A minibinder for a Paraburkholderia response regulator

The surface our binder covers is made of helices and neighboring loops, with hydrophobic side chains lying among charged and polar ones. It belongs to a response regulator transcription factor from an unclassified Paraburkholderia, and the sequence may represent just one domain.

Here is the target: MRRANIGILESRIRRNEDDIVGCSDSLIGIVDDDAEVRDSIGMLFRSAGIAIRSFDAAESLLASSELSAMQCVITDLHMQGMDGLDLQRELTRLGCNVPVILMTAYPTPEARERARGLGVARFVSKPADPEWLLAEVEALLGA

And here is the starting binder, with 81 residues and three helices: SREAAERAERTLEKMLGYVEKLIKVPDPAVSEPAKELREELRELAAEIKRTGVATKKQKNEVWVSQIKLFVAIRALMRMAQ

Folding the sequences together gives this model.
Amino acid sequence: MRRANIGILESRIRRNEDDIVGCSDSLIGIVDDDAEVRDSIGMLFRSAGIAIRSFDAAESLLASSELSAMQCVITDLHMQGMDGLDLQRELTRLGCNVPVILMTAYPTPEARERARGLGVARFVSKPADPEWLLAEVEALLGA
Amino acid sequence: SREAAERAERTLEKMLGYVEKLIKVPDPAVSEPAKELREELRELAAEIKRTGVATKKQKNEVWVSQIKLFVAIRALMRMAQ
Repeated sequence: MRRANIGILESRIRRNEDDIVGCSDSLIGIVDDDAEVRDSIGMLFRSAGIAIRSFDAAESLLASSELSAMQCVITDLHMQGMDGLDLQRELTRLGCNVPVILMTAYPTPEARERARGLGVARFVSKPADPEWLLAEVEALLGA
Repeated sequence: SREAAERAERTLEKMLGYVEKLIKVPDPAVSEPAKELREELRELAAEIKRTGVATKKQKNEVWVSQIKLFVAIRALMRMAQ
């Protein structure tokens, strides 16, 4: 399989990101054990001027000193250790009301119902349309 | 599952539509990477169709490509204006 030479396009994207002044008051978190997913989601939100912090595990997000400043958390459901539903449950236990977007490659009706019962703000199947995802987060930030 | 494979295939078809537009851009710095991406997306789609499933890794690969393509298109459109 030949590697696509997307790197030239990525360089142009990075220059545009550097031009964005960090005046955003919004901070979001992304939890996903896939580094490529974390990096691409980071790129998406930075391209829109939204500050983002990435974590490879739910426990790392929970230990972050910036957790109380986060206005939205995007998390994968299926992770080793604490999964995305466990994360939502723990945030609720800690009294943290940050809206959670729970994402999964396996959106079963059972997982959707558990997410609803735990108060997840959005239950989203992967792959999610990037434009749609950006708009949903912006709506949650505007609330 | 079969629904997940069908969703991944639909997403790949949509991305290939955008890639075909990028291939027509006169700048080889855009069109040549787009041709390579087309082949990678076609290979991924063929593999998912052959097996009838989309693994978590494959779903992430589709999604990462979709995000990068979307951001790249937006950046190029802004620079062209």

Every structure and outcome here comes from a computational model, so each is a plausible prediction that no measurement has checked. Each variant makes replacements in the incumbent, the best binder so far, and is compared with it.

We begin with W63F and K68M, both on helix 3, and the pair is expected to enhance affinity greatly. Phenylalanine keeps tryptophan's neighbors, including target V37, I41, M103 and P127, but gives up a hydrogen bond to the backbone of target A128. Methionine trades lysine's salt bridge with target E10 for close contact with target I6, E10 and M43. A better nonpolar fit may contribute, though neither replacement can be credited separately. This variant becomes the incumbent.

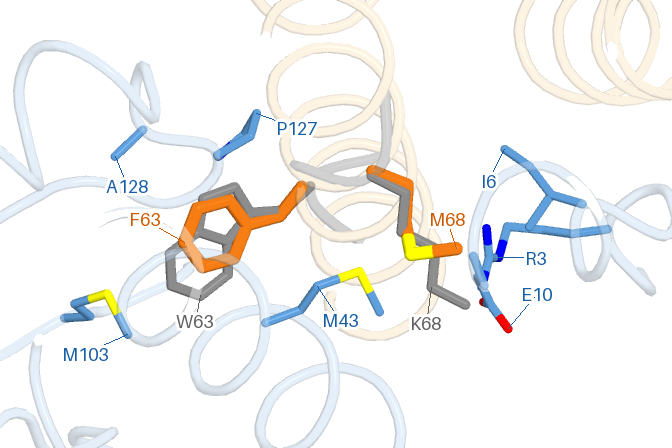
W63F and K68M near target I6, E10, M43, M103 and A128, with old side chains gray, new ones orange and target residues blue. Throughout, dashed lines are the polar contacts of just the one model drawn; the text goes by what most predictions agree on, which may be fewer bonds.

Y18K, K49E and M68K together perform about as well as the incumbent in silico. Binder positions 18 and 49 have no lasting target contact before or after. Lysine 68 recovers the salt bridge with target E10 and stays against target M43, which suggests that methionine is not essential here. The incumbent stays.

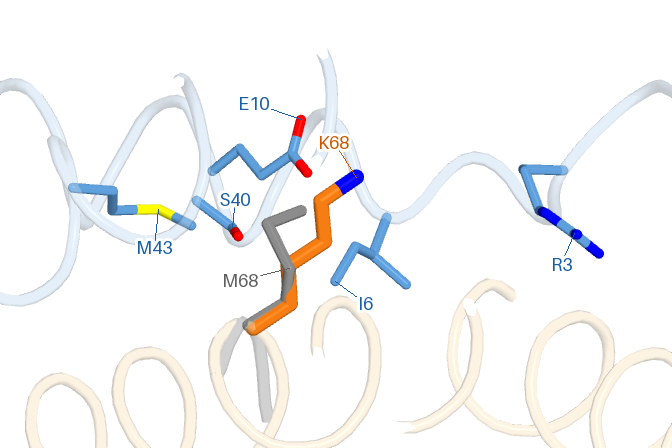
M68K beside target I6, E10 and M43.

With A54K, N60D and Q66M, the design is expected to be a much stronger binder. On helix 3, aspartate 60 exchanges hydrogen bonds to target D34 and K126 for a salt bridge with that lysine, while sitting near the like charge of target D34. Methionine 66 lies against target P127 as well as P130, a plausible match between a flexible nonpolar chain and proline rings. Loop residue 54 has no persistent contact in either form. Binder helix 1 also engages, with its R7, T11 and K14 reaching target K126 or D129. We cannot divide the credit, and all three replacements pass into the new incumbent.

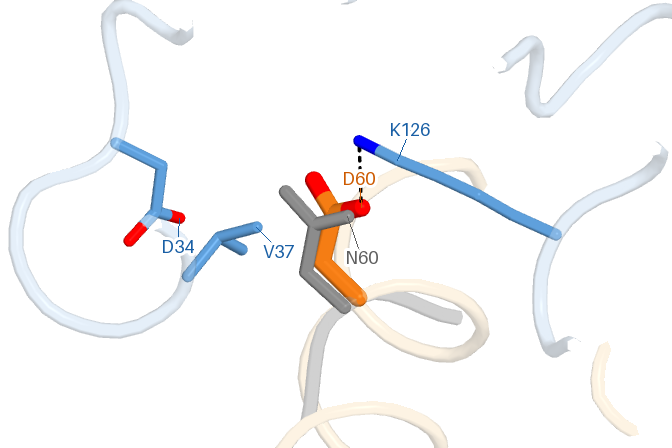
N60D among target D34, V37 and K126.

E47Y with R74N is expected to leave affinity about the same. On helix 2, tyrosine 47 still rests against target M1 but loses glutamate's hydrogen bonds to the backbone of target M1 and R2. On helix 3, the shorter asparagine 74 drops the bonds to target S47. These polar links appear dispensable, and we keep the incumbent.

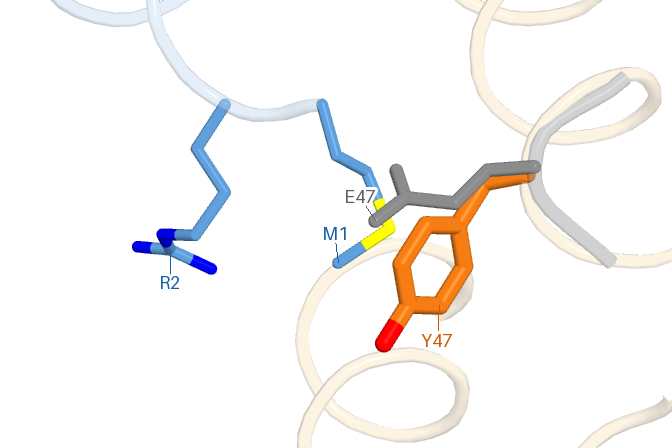
E47Y next to target M1 and R2.

The variant carrying E43D, L69K and R78M roughly ties the incumbent in silico. Binder position 43 loses its salt bridge with target R2, position 69 leaves target A4, and position 78 leaves target N16 and I20. The binder also shifts on the target. The contacts do not explain why this costs so little, and nothing is carried forward.

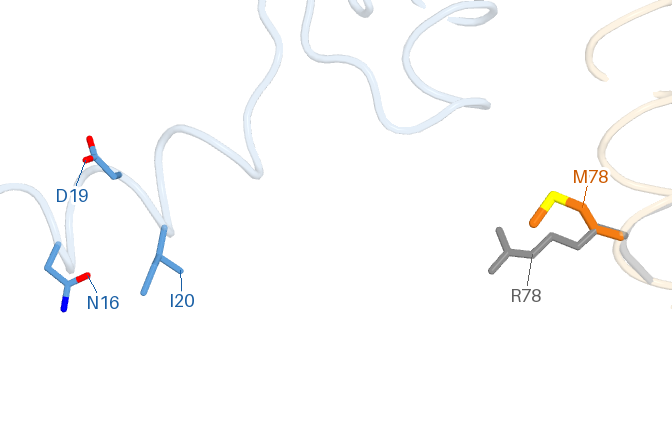
R78M with target N16, D19 and I20.

Next come L37V and R74S, with no appreciable change in expected affinity. The smaller valine on helix 2 only grazes target L9, where leucine sits closely, and serine no longer bonds to target S47. Both positions seem to tolerate shortening, but neither replacement is kept.

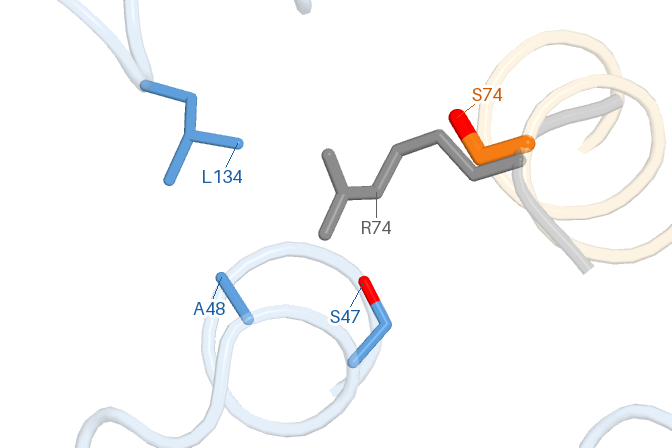
R74S near target S47, A48 and L134.

F63L and R78K give what is expected to be an equally strong binder. Leucine 63 keeps target M103 and K126 through A128, but falls short of target V37 and I41. Lysine 78 loses target N16 and just brushes I20. An aromatic ring at binder position 63 therefore looks optional. The incumbent holds.

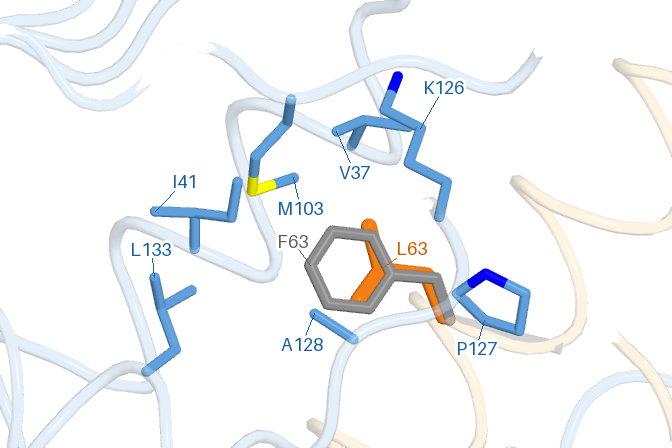
F63L among target V37, I41, M103 and P127.

Combining L37I, A72V and R74T makes little difference in silico. Isoleucine preserves the contact with target L9. On helix 3, valine 72 meets target L9 and I13, where alanine meets I6 and L9, so it seems to swap one nonpolar partner for another. Threonine 74 gives up target S47. The variant is set aside.

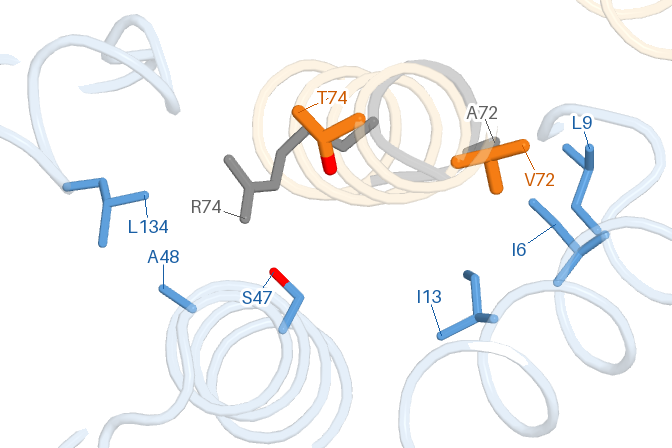
A72V and R74T with target I6, L9, I13 and S47.

For E61Y and M79I, predicted affinity is essentially unchanged. Tyrosine 61 forms a hydrogen bond to the backbone of target M1, which glutamate simply leans against. Near the end of helix 3, isoleucine 79 loses methionine's contact with target R12. These changes may cancel or may each be minor, and the incumbent remains.

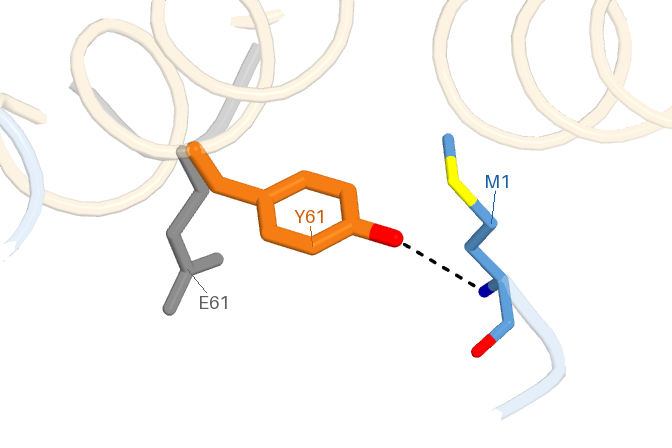
E61Y beside target M1.

K56R with A72P neither outperforms nor underperforms in silico. Arginine 56 keeps the salt bridge to target D76 and adds one to target D33, while the backbone bond with target Y106 gives way to one with H78. Proline 72 loses target I6 and L9, and proline generally strains a helix. A gain could be masking a loss, but the pair cannot tell us. Neither is adopted.

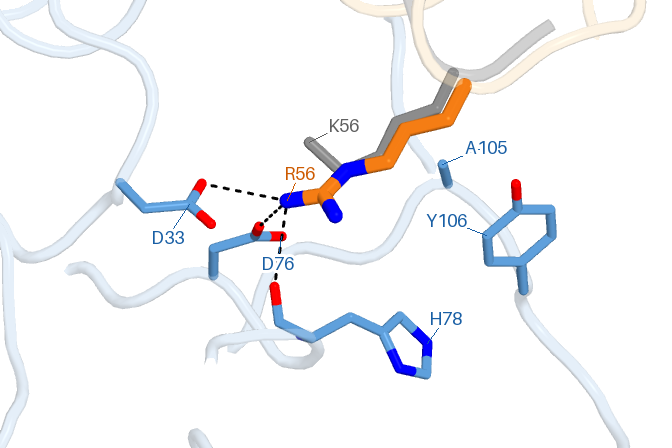
K56R near target D33, D76, H78 and Y106.

Now take E40I, E47A and V53M, which are expected to yield a binder of similar strength. Removing the glutamates from helix 2 removes their bonds to target M1, R2 and N5. Methionine 53 reaches from the binder's loop to target P127, which valine does not. The acidic links to the target's N terminus again look expendable, and we stay with the incumbent.

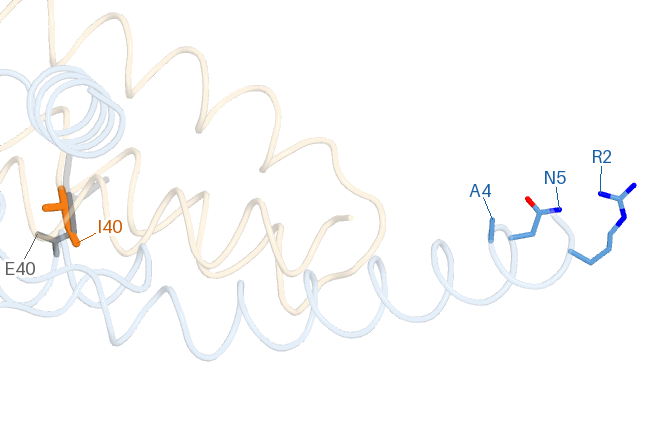
E40I alongside target R2, A4 and N5.

R7F and L69M come out about level in silico. On helix 1, phenylalanine gives up arginine's contact with target S125 and its bond to the backbone of target K126, lying instead along target P127 through D129. Methionine 69 touches target A4 as leucine does. The ring may compensate for the lost bond, but the variant is not retained.

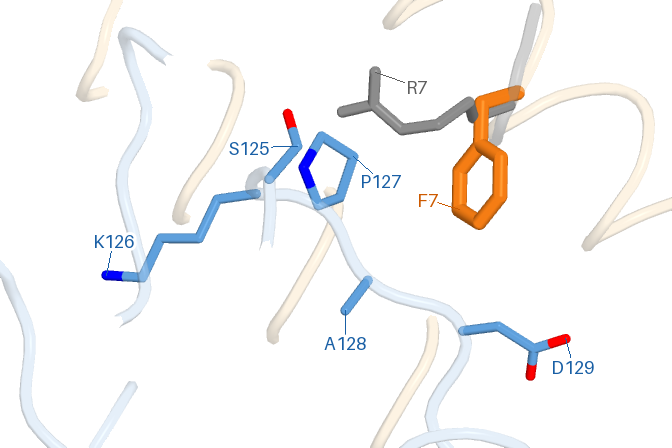
R7F by target S125 through D129.

With I67V, F70Y and R78Y, expected affinity hardly moves. Valine 67 retains target S40 and P130, and tyrosine 70 retains target L44, P130 and E131. Tyrosine 78 keeps target N16 but loses I20. The first two are conservative replacements with the same neighbors, which may explain the tie. The incumbent continues.

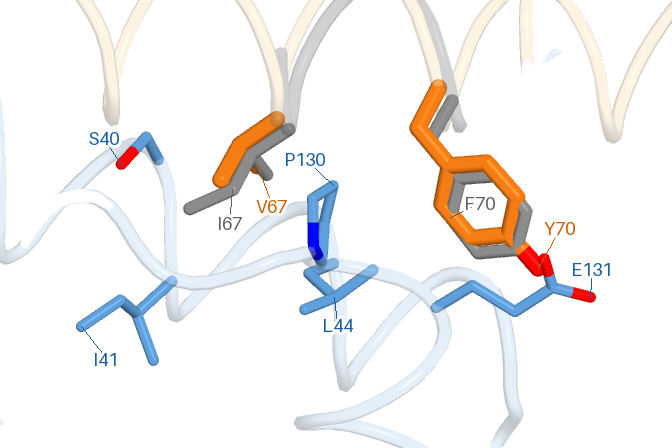
F70Y and I67V among target S40, L44, P130 and E131.

E47M, D60I and R78F are expected to make a comparable binder. Isoleucine 60 stays against target V37, shedding both the salt bridge with target K126 and the like charge beside target D34, so attraction and repulsion may disappear together. Binder positions 47 and 78 lose their hold on the target. None of these is kept.

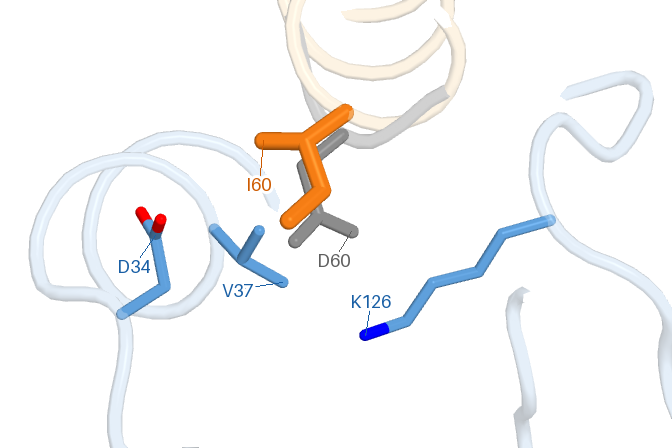
D60I with target D34, V37 and K126.

The combination of D60N, M68K and A75E approximately matches the incumbent in silico. Asparagine 60 restores hydrogen bonds to target D34 and K126. Lysine 68 keeps target M43 but leaves I6 and brings its positive charge near target R3. Glutamate 75 retains alanine's contact with target I13, adding a salt bridge to target R12 and a hydrogen bond to N16. The new bonds bring no net predicted benefit, so the incumbent stands.

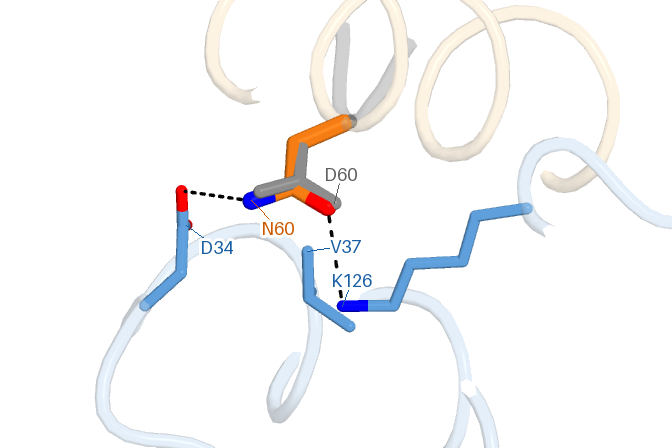
D60N beside target D34, V37 and K126.

E47R and F70Y are expected neither to enhance nor to reduce affinity noticeably. Arginine 47 only skims target M1, without glutamate's backbone bonds. Tyrosine 70 again shares phenylalanine's neighbors, target L44, P130 and E131, suggesting that the site has room for a hydroxyl. Both replacements are left behind.

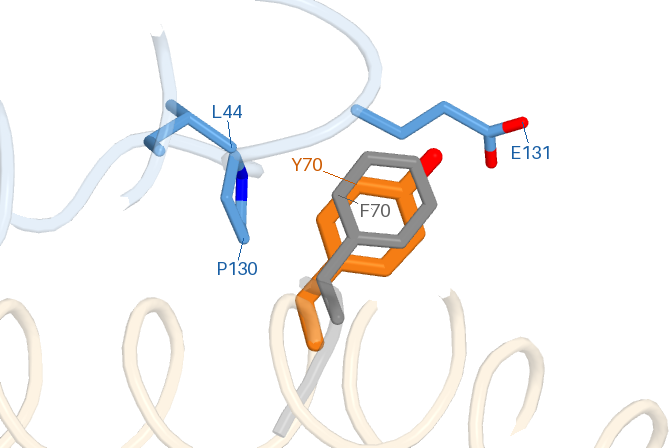
F70Y near target L44, P130 and E131.

Pairing R7T with K56W produces a near draw in silico. Threonine 7 loses the bond to target K126 and makes only glancing contact nearby. Tryptophan 56, early in helix 3, forfeits the salt bridge to target D76 but lies against target H78, A105 and Y106. Surface contact may substitute for charge here. The incumbent is unchanged.

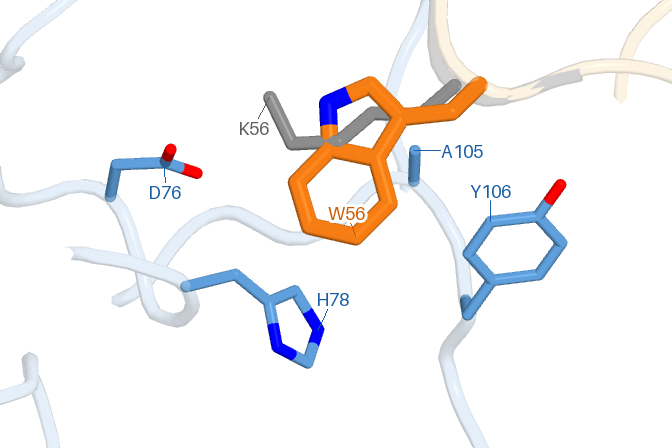
K56W among target D76, H78, A105 and Y106.

R7N, K59I and M68I leave predicted binding strength much as it is. Asparagine 7 makes only faint contact with target S125 and P127. Isoleucine 59 loses lysine's bond to the backbone of target A105 yet nestles against target A105, K126 and P127, so nonpolar contact may suffice. Isoleucine 68 keeps target R3 and I6 but not M43. We retain the incumbent.

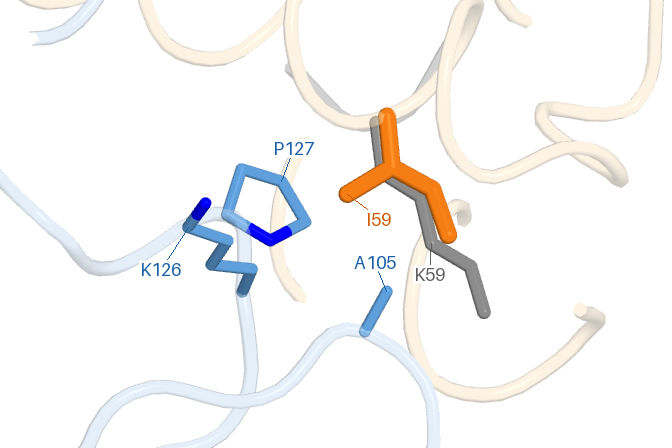
K59I next to target A105, K126 and P127.

F63W and M66Q restore two starting residues, and the result is expected to bind about as strongly as the incumbent. Tryptophan regains its bond to the backbone of target A128, while glutamine keeps target P130 and loses P127. Each reverses part of an earlier large gain, which warns us against attributing those gains to single residues. The variant is not adopted.

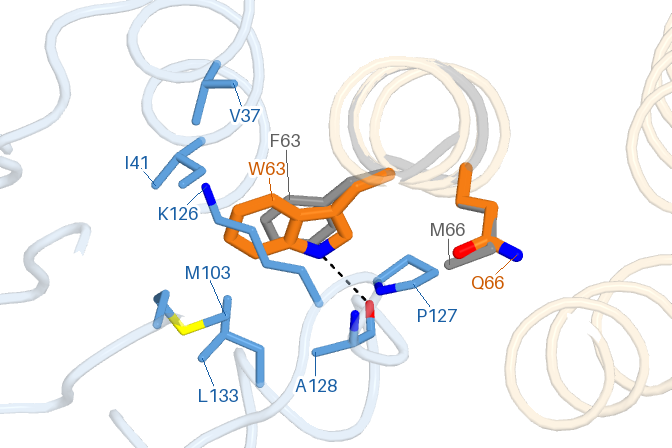
F63W and M66Q with target V37, I41, M103, P127 and A128.

The best design overall is thus the third variant, which carries A54K, N60D, W63F, Q66M and K68M and far outperforms the starting binder in silico, with a confidently predicted interface.

Its sequence is: SREAAERAERTLEKMLGYVEKLIKVPDPAVSEPAKELREELRELAAEIKRTGVKTKKQKDEVFVSMIMLFVAIRALMRMAQ

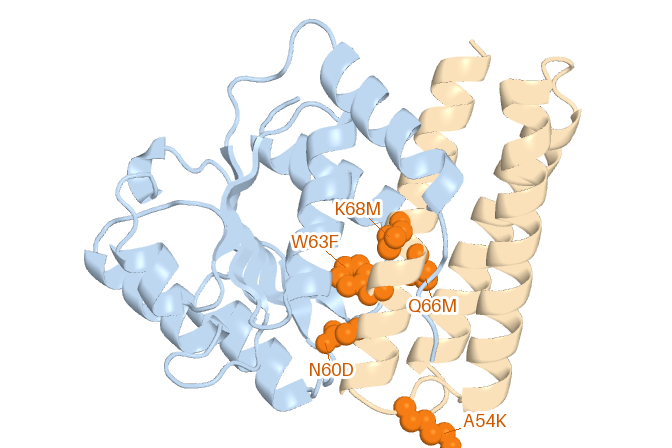
The whole final complex, with the target pale blue, the binder pale orange and side chains that differ from the start as orange spheres.

So what does this target want? The predictions favor a binder whose helix 3 presents a largely nonpolar face. Binder position 63 sits by target M103 and K126 through A128, and phenylalanine, tryptophan and leucine all serve. Binder M66, I67 and F70 gather around target P130, V64 covers target V37, V71 meets target I13, M43 and L44, and M68 reaches target I6 and M43. Valine at 67 and tyrosine at 70 are tolerated, as are glutamine at 66 and lysine or isoleucine at 68, so the large predicted gains belong to sets of replacements.

Around that face, the favored design pairs binder K56 with target D76, binder D60 with target K126, and binder K14 with target D129 and E131, although positions 56 and 60 also accept uncharged side chains. No variant is predicted to be clearly weaker, so the advice on what to avoid is modest. The predictions give little reason to keep tuning binder positions 47, 74 and 78, or to assume that another salt bridge or hydrogen bond means higher affinity. They favor keeping the hydrophobic face of helix 3, with considerable freedom in the polar residues around it.